# Changing a nanobody against a Gudongella ACT domain-containing protein

Target: MTKTLHAMVKNGPESLMRITGLMKRRGCEVKSLRLELDEDSSMSTLVITLGANDDEMDNIIMQMRRFQDVFQLIEKYN

Starting nanobody, numbered sequentially like the target: EVQLVESGGGVVQPGGSLRLSCVASRILDEYSFMAWYRQTPGNQRDWLATIDSNGNANYADSVKGRFTVSRDNAKNTVYLQMNSLRPEDTALYYCRDAFGQYWGQGTLVTVSS

Co-folded model of the target and the binder:
Amino acid sequence: MTKTLHAMVKNGPESLMRITGLMKRRGCEVKSLRLELDEDSSMSTLVITLGANDDEMDNIIMQMRRFQDVFQLIEKYN
Amino acid sequence: EVQLVESGGGVVQPGGSLRLSCVASRILDEYSFMAWYRQTPGNQRDWLATIDSNGNANYADSVKGRFTVSRDNAKNTVYLQMNSLRPEDTALYYCRDAFGQYWGQGTLVTVSS
């Protein structure tokens, strides 16, 4: 299963380390990843496309939502 | 080309309320996140609140419980309801597609006794 996620994150690089650590731990495929640090704002934006089986995908998303610096996350289908 | 127009700013006394509006040029459903920011002179813009396309919102600690973000998809408008305003809330307020790069001119809020 492939899914693209859009997220608002604080502490972009640290959040990225936690997210990619989760991906490695779960054996999740990262098909693409884009983190945009905004010099004019305290928030960063993340677009990430993941490959995983259906059950693992839901678990991964749930874990990402629990990260302190991941303020909001929306699933994009297609 | 996405344009967002902020309005509703003004002068209020401490403890007062204001509602800011942000009108989008495109259908609001196309934005994953719409966000509010504020800026004082010489500082970076501070994130305040974000509302996603499902209507779920999140807030910075400094405004949680006092500010509420909402959306009206029929009007392509996002609102920021600001209650219990303090002098520290004085700033230029902006809305933005959180994934976009466009900054409008903002709307000025002044909280003074």

The structures and binding effects described here all come from prediction rather than measurement.

## Isoleucine 51 to valine, asparagine 54 to serine, asparagine 56 to serine

In the binder's CDR2 loop, Ile51 grazes target Gln72, Asn54 grazes target Ile74, and Asn56 forms a backbone hydrogen bond with target Gln72. Adding these changes should make binding weaker. The mutant has no reliable pose to explain why, and the starting design remains the incumbent, the best so far.

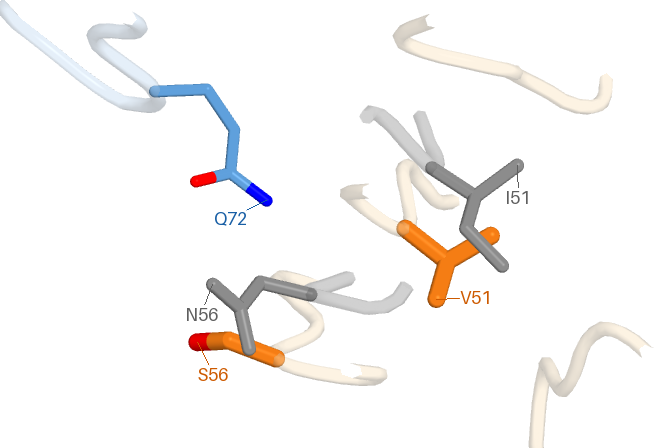
Asparagine 56 to serine and isoleucine 51 to valine near Gln72, with old side chains gray, new ones orange and target residues blue. In every panel, a dashed line is a polar contact in that particular model; the discussion ignores those that don't recur across predictions.

## Serine 32 to isoleucine

Ser32, in the binder's CDR1, lies against target His6 and hydrogen-bonds to it and to target Lys76. The mutant's predicted binding is weaker than the incumbent's. Its placement is uncertain, but isoleucine is bulkier and lacks a hydroxyl, either of which could matter beside these polar partners.

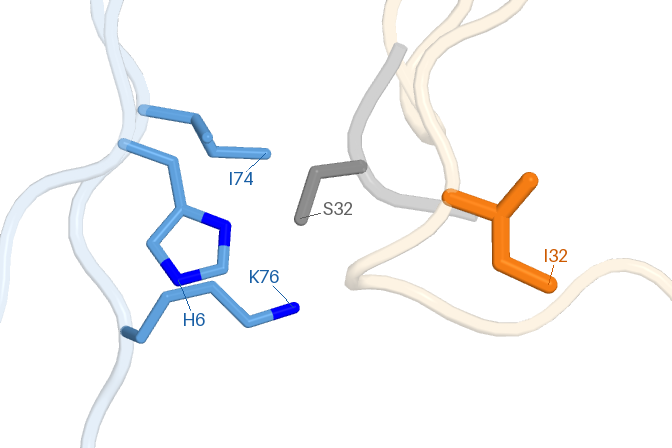
Serine 32 to isoleucine, overlaid on the earlier pose, with target His6, Ile74 and Lys76.

## Threonine 50 to serine, asparagine 58 to glutamine, alanine 98 to phenylalanine

In CDR2, Thr50 and Asn58 touch target Gln72, and Asn58 also meets target Phe71, hydrogen-bonding to its backbone. Ala98, in CDR3, rests on target Met8. For predicted binding, the combination is harmful. No dependable pose emerges; crowding by phenylalanine is one possibility among several.

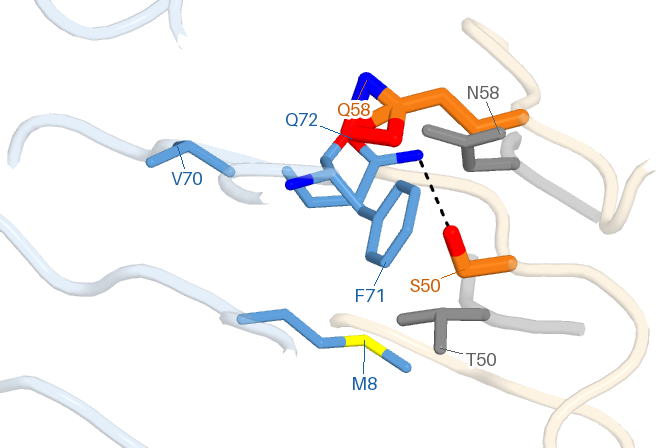
Asparagine 58 to glutamine and threonine 50 to serine, with target Met8, Phe71 and Gln72.

## Phenylalanine 33 to methionine, aspartate 52 to phenylalanine, asparagine 58 to threonine

Phe33, in CDR1, spans target residues His6 to Met8 and Gln72 to Ile74. Asp52, in CDR2, brushes target Gln72 and Ile74, while Asn58 holds the backbone of target Phe71. These changes should make binding much weaker. The mutant cannot be placed confidently. Losing a flat ring that bridges neighboring stretches of the target may contribute.

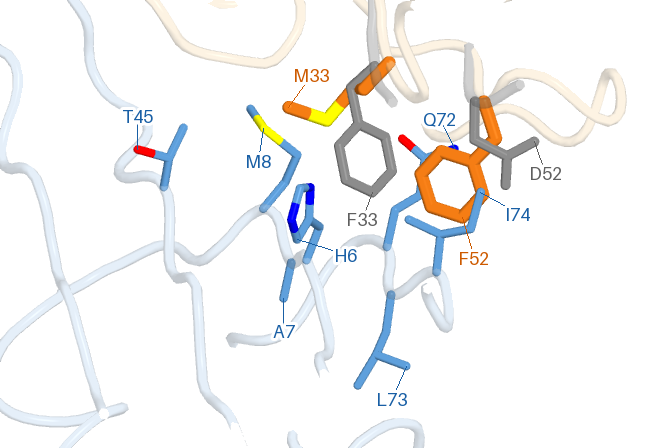
Phenylalanine 33 to methionine and aspartate 52 to phenylalanine, overlaid on the earlier pose, with target His6, Met8, Gln72 and Ile74.

## Phenylalanine 33 to leucine, aspartate 52 to glutamate, alanine 98 to valine

Phe33 covers that same broad patch, Asp52 sits at its edge, and Ala98 contacts target Met8. This mutant's computed binding falls below the incumbent's, and its pose is unresolved. Leucine stays hydrophobic but may cover the patch poorly, though the accompanying changes could equally be responsible.

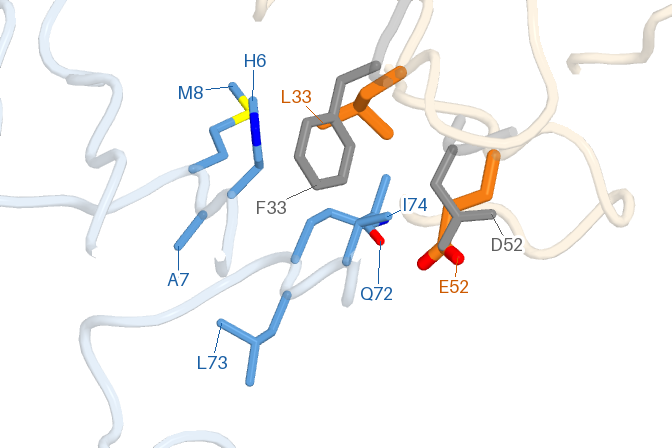
Phenylalanine 33 to leucine and aspartate 52 to glutamate, with target His6, Met8, Gln72 and Ile74.

## Phenylalanine 99 to valine

The CDR3 residue Phe99 lies against target His6, Thr45, Leu46 and Val47. For predicted binding, valine is highly beneficial, and this mutant becomes the incumbent.

Val99 keeps the His6 contact and adds a backbone hydrogen bond with target Arg34. Elsewhere, Ser32 reaches target Ile74, and framework Tyr37 trades target Ser41 for a hydrogen bond to target Asp38, while Phe33 loses target Leu73. The smaller side chain probably lets the binder settle better, so a residue with many contacts is not necessarily the best fit.

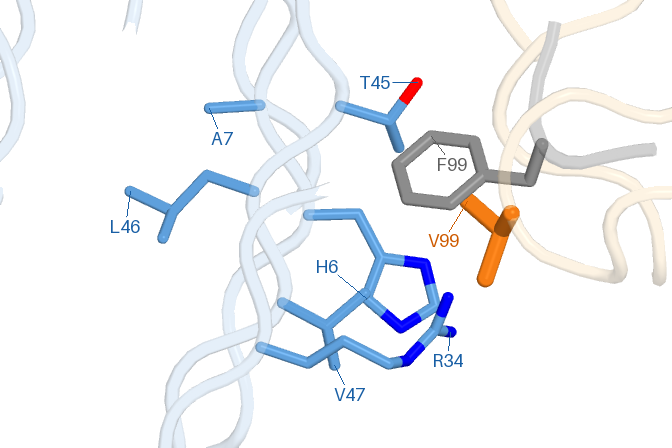
Phenylalanine 99 to valine, with target His6, Arg34, Thr45 and Val47.

## Asparagine 56 to serine

Asn56 still shares a backbone hydrogen bond with target Gln72. Adding serine alone should make binding essentially no different, so the incumbent stays. The bond survives, as is reasonable for an interaction made through the main chain.

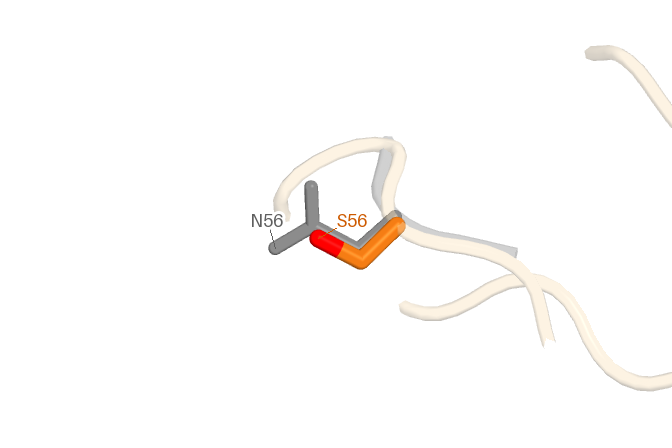
Asparagine 56 to serine, with no target residue near enough to draw.

## Isoleucine 51 to valine

Ile51 only skims target Gln72. The mutant's predicted binding is on par with the incumbent's, and the change is not kept. Valine makes the same light contact, suggesting that isoleucine's extra carbon contributes little.

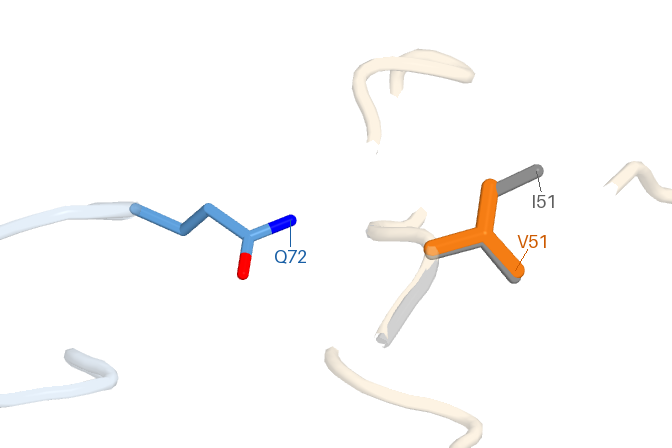
Isoleucine 51 to valine beside target Gln72.

## Serine 32 to isoleucine, with Val99 present

Ser32 now hydrogen-bonds to target His6 and sits against both it and target Ile74. For modelled binding, isoleucine is very harmful. Again there is no trustworthy pose. A hydrophobic neighbor apparently does not make up for the lost hydroxyl or added bulk.

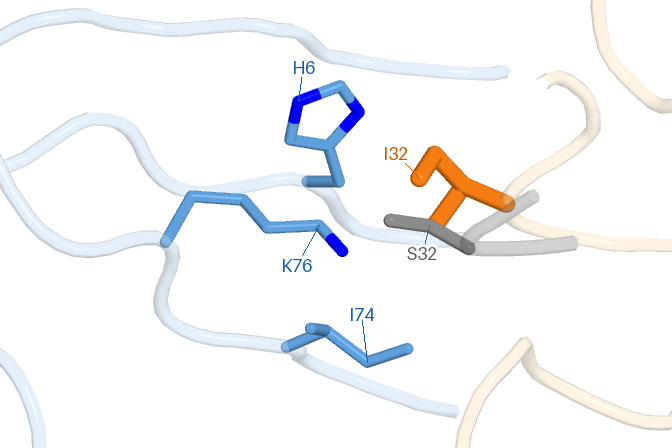
Serine 32 to isoleucine, with target His6, Ile74 and Lys76.

## Aspartate 52 to glutamate

In the incumbent, Asp52 rests against target Ile74. Glutamate should make binding much weaker, and the mutant finds no convincing placement. Since the charge is unchanged, the extra methylene group is the likely problem: this spot seems sensitive to side-chain length.

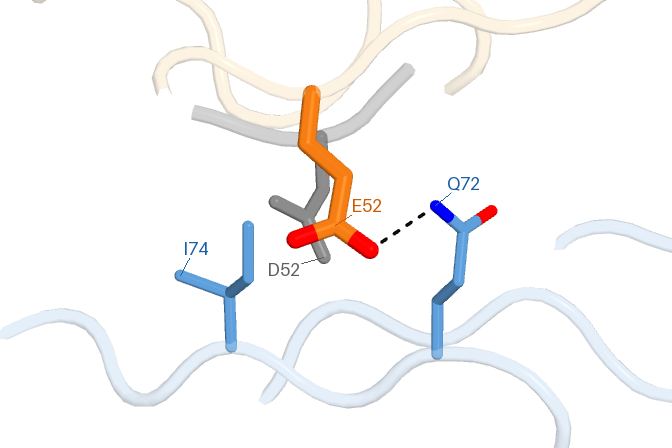
Aspartate 52 to glutamate, with target Gln72 and Ile74.

## Aspartate 52 to glutamine, asparagine 54 to tyrosine, asparagine 56 to phenylalanine

Asp52 and, faintly, Asn54 touch target Ile74, while Asn56 has its backbone bond with target Gln72. This mutant's predicted binding is far weaker than the incumbent's, with no clear pose. Glutamine lengthens position 52 as glutamate does, but the new rings may also interfere.

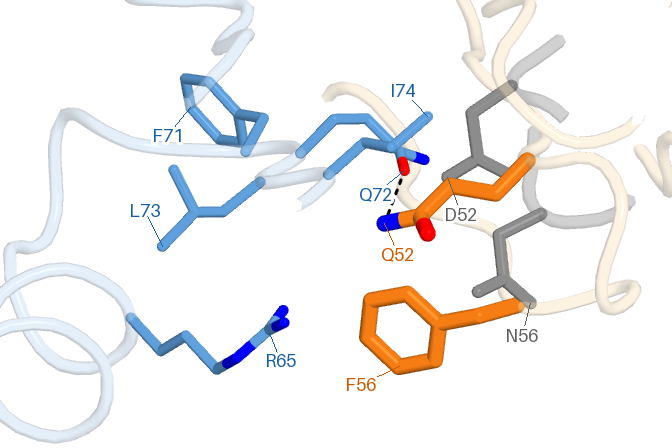
Aspartate 52 to glutamine and asparagine 56 to phenylalanine, with target Phe71, Gln72 and Ile74.

## Serine 32 to histidine, isoleucine 51 to leucine, alanine 98 to proline

Ser32 hydrogen-bonds to target His6, Ile51 skims target Gln72, and Ala98 lightly meets target Met8 and Thr45. For computed binding, the set is very harmful. Without a credible pose the cause stays open: histidine could crowd the site, or proline could distort CDR3.

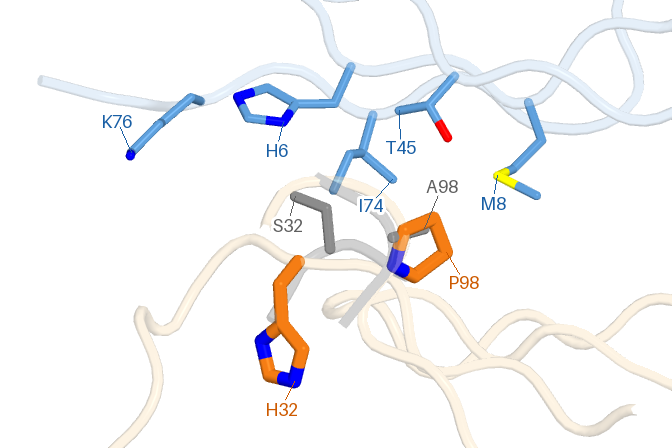
Serine 32 to histidine and alanine 98 to proline, with target His6, Met8, Thr45 and Ile74.

## Glutamate 30 to aspartate, methionine 34 to isoleucine, alanine 57 to valine

In CDR1, Glu30 grazes target Lys76 and Met34 has no lasting target contact. In CDR2, Ala57 brushes target Gln72. Adding these changes should make binding tighter, and all of them join Val99 in the new incumbent.

The replacements stay just as peripheral. However, Asp52 gains a hydrogen bond to target Gln72, Ala98 gains a backbone bond with target Thr45, and framework Arg45 settles against target Glu39. Arg96 loses its salt bridge to target Asp38, and Gln101 leaves target Glu36. Subtle loop reshaping may explain the gain, which cannot be assigned to any single change.

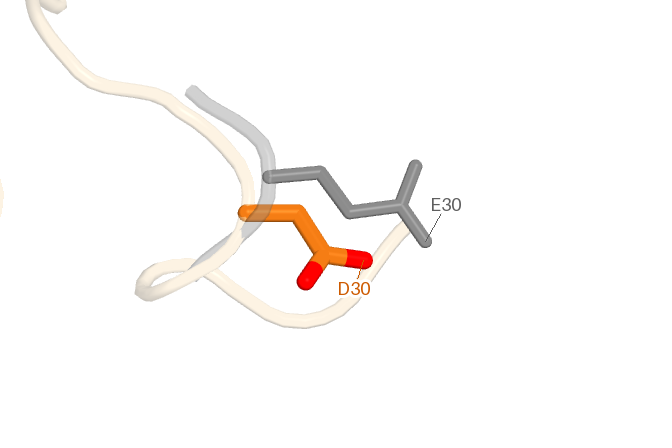
Glutamate 30 to aspartate, with no target residue near enough to draw.

## Aspartate 30 to tyrosine, aspartate 52 to valine, glycine 100 to tyrosine

Asp30 skims target Lys76, Asp52 hydrogen-bonds to target Gln72 beside Ile74, and CDR3's Gly100 grazes target Glu36. The mutant's predicted binding is far below the incumbent's.

Tyr30 gains a backbone bond with target Lys76, and Tyr100 finds no steady partner. Val52 keeps the packing but cannot make aspartate's hydrogen bond. Thr50 and Asn56 also lose their backbone bonds with target Gln72, although Asn58 gains a bond to it. Disturbing this polar network plausibly contributes.

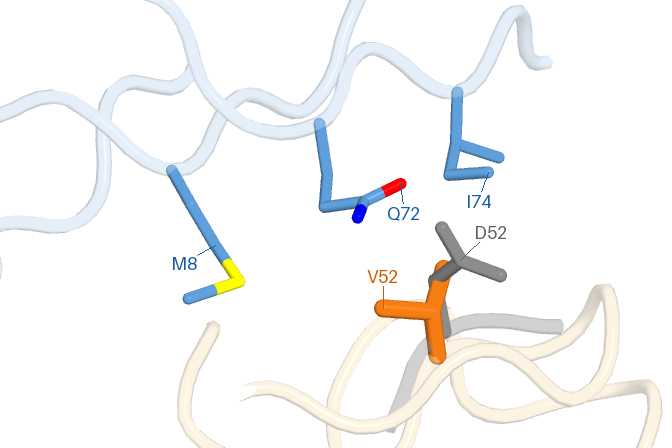
Aspartate 52 to valine, with target Met8, Gln72 and Ile74.

## Phenylalanine 33 to glutamine, isoleucine 51 to leucine, alanine 98 to valine

Phe33 covers target His6 to Met8, Gln72 and Ile74; Ile51 brushes target Gln72; and Ala98 has its backbone bond with target Thr45. For predicted binding, these changes are very harmful. The pose is uncertain, but flexible, polar glutamine seems a poor substitute for the ring, and valine may crowd position 98.

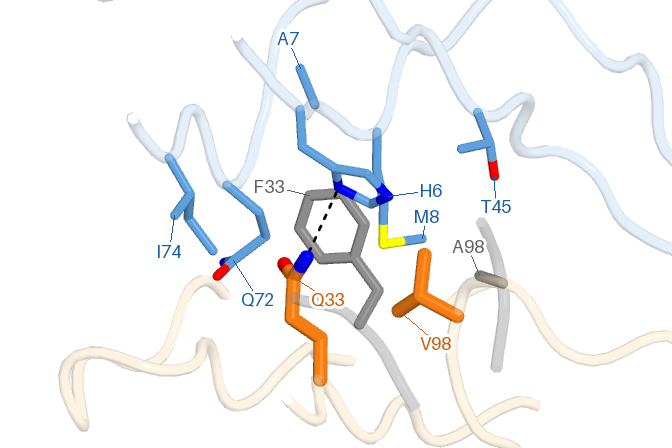
Phenylalanine 33 to glutamine and alanine 98 to valine, with target His6, Met8, Thr45 and Gln72.

## Serine 32 to valine

Ser32 retains its hydrogen bond to target His6 and its contact with target Ile74. Valine should make binding much weaker. It touches both residues but loses the bond, and framework Gln44 and Arg45 let go of target Glu39, although Arg96 regains its salt bridge. As with isoleucine, packing appears unable to replace a small polar group.

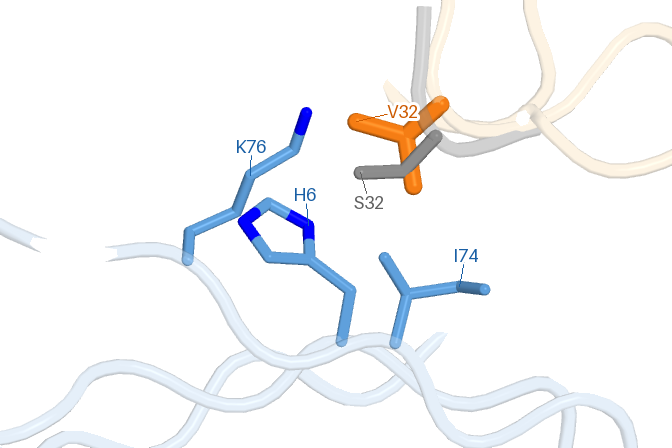
Serine 32 to valine, with target His6, Ile74 and Lys76.

## Valine 99 to asparagine

Val99 rests on target His6 and shares a backbone bond with target Arg34. This mutant's modelled binding is much weaker than the incumbent's. Asn99 hydrogen-bonds to His6 and touches target Thr45, but the Arg34 bond disappears, as does Ser32's contact with target Ile74. Taken with phenylalanine, this suggests that the position needs to be both compact and nonpolar.

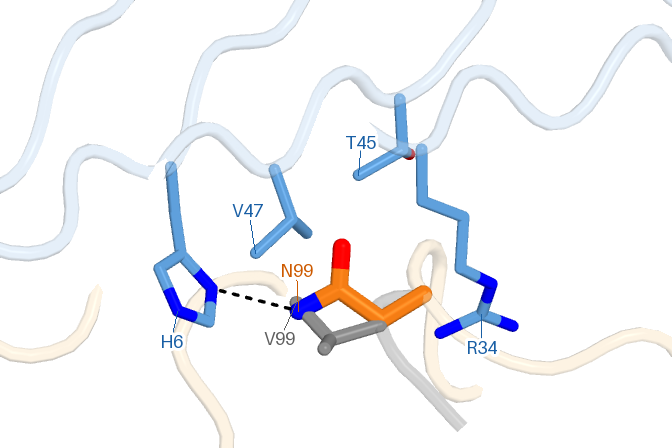
Valine 99 to asparagine, with target His6, Arg34, Thr45 and Val47.

## Asparagine 54 to glutamate

Asn54 makes only glancing contact with target Ile74. For predicted binding, glutamate is inconsequential, and the incumbent stands. The longer side chain does lie against Ile74, but this peripheral contact seems to add little.

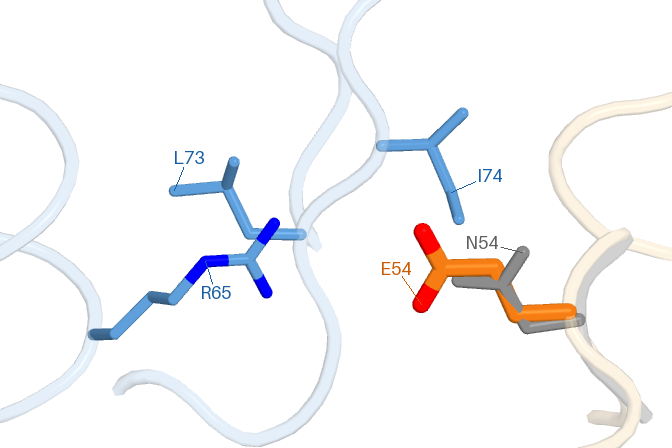
Asparagine 54 to glutamate, with target Arg65, Leu73 and Ile74.

## Phenylalanine 33 to tyrosine, isoleucine 51 to leucine, serine 53 to glycine

Phe33 fills its patch between target His6, Met8, Gln72 and Ile74. In CDR2, Ile51 skims target Gln72 and Ser53 skims target Ile74. These changes should make binding much weaker, and no reliable pose results. Tyrosine's hydroxyl may not fit, or glycine may loosen the loop. Leu51, present only in mutants that fare badly, is also a suspect.

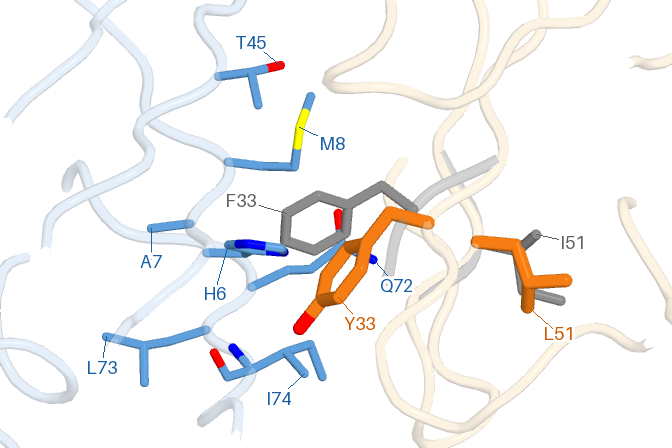
Phenylalanine 33 to tyrosine and isoleucine 51 to leucine, overlaid on the earlier pose, with target His6, Met8, Gln72 and Ile74.

## The resulting design

The best design carries phenylalanine 99 to valine, glutamate 30 to aspartate, methionine 34 to isoleucine and alanine 57 to valine. It is predicted to bind far better than the starting nanobody, with a confidently modelled interface.

Final sequence: EVQLVESGGGVVQPGGSLRLSCVASRILDDYSFIAWYRQTPGNQRDWLATIDSNGNVNYADSVKGRFTVSRDNAKNTVYLQMNSLRPEDTALYYCRDAVGQYWGQGTLVTVSS

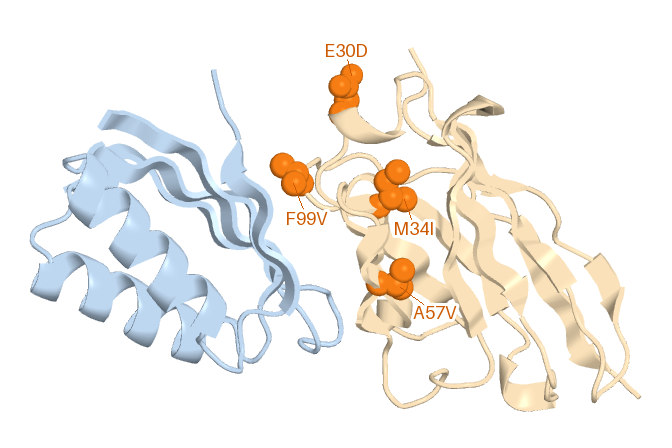
The final complex, with the target pale blue, the binder pale orange and the changed side chains as orange spheres.

## What this target wants

The predictions favor a close fit against the target's strands around His6, Met8, Gln72 and Ile74. Binder position 32 does best with a small hydrogen-bonding serine, position 99 with a compact hydrophobic valine, and position 52 with a short aspartate that can bond to target Gln72. Phe33 and Ala98 look worth keeping, although neither is ever changed alone.

Binder Thr50 and Asn56 add backbone bonds with target Gln72, and Asn58 touches target Phe71. Framework Tyr37, Gln44, Arg45 and Trp47 engage the target's acidic loop, Asp38 to Asp40, where Arg45 forms a salt bridge with Glu39.

Valine at binder position 51, glutamate at 54 and serine at 56 are individually tolerated without predicted gain. The predictions argue against branched hydrophobic residues at 32, a longer side chain at 52, and either a large ring or a polar amide at 99.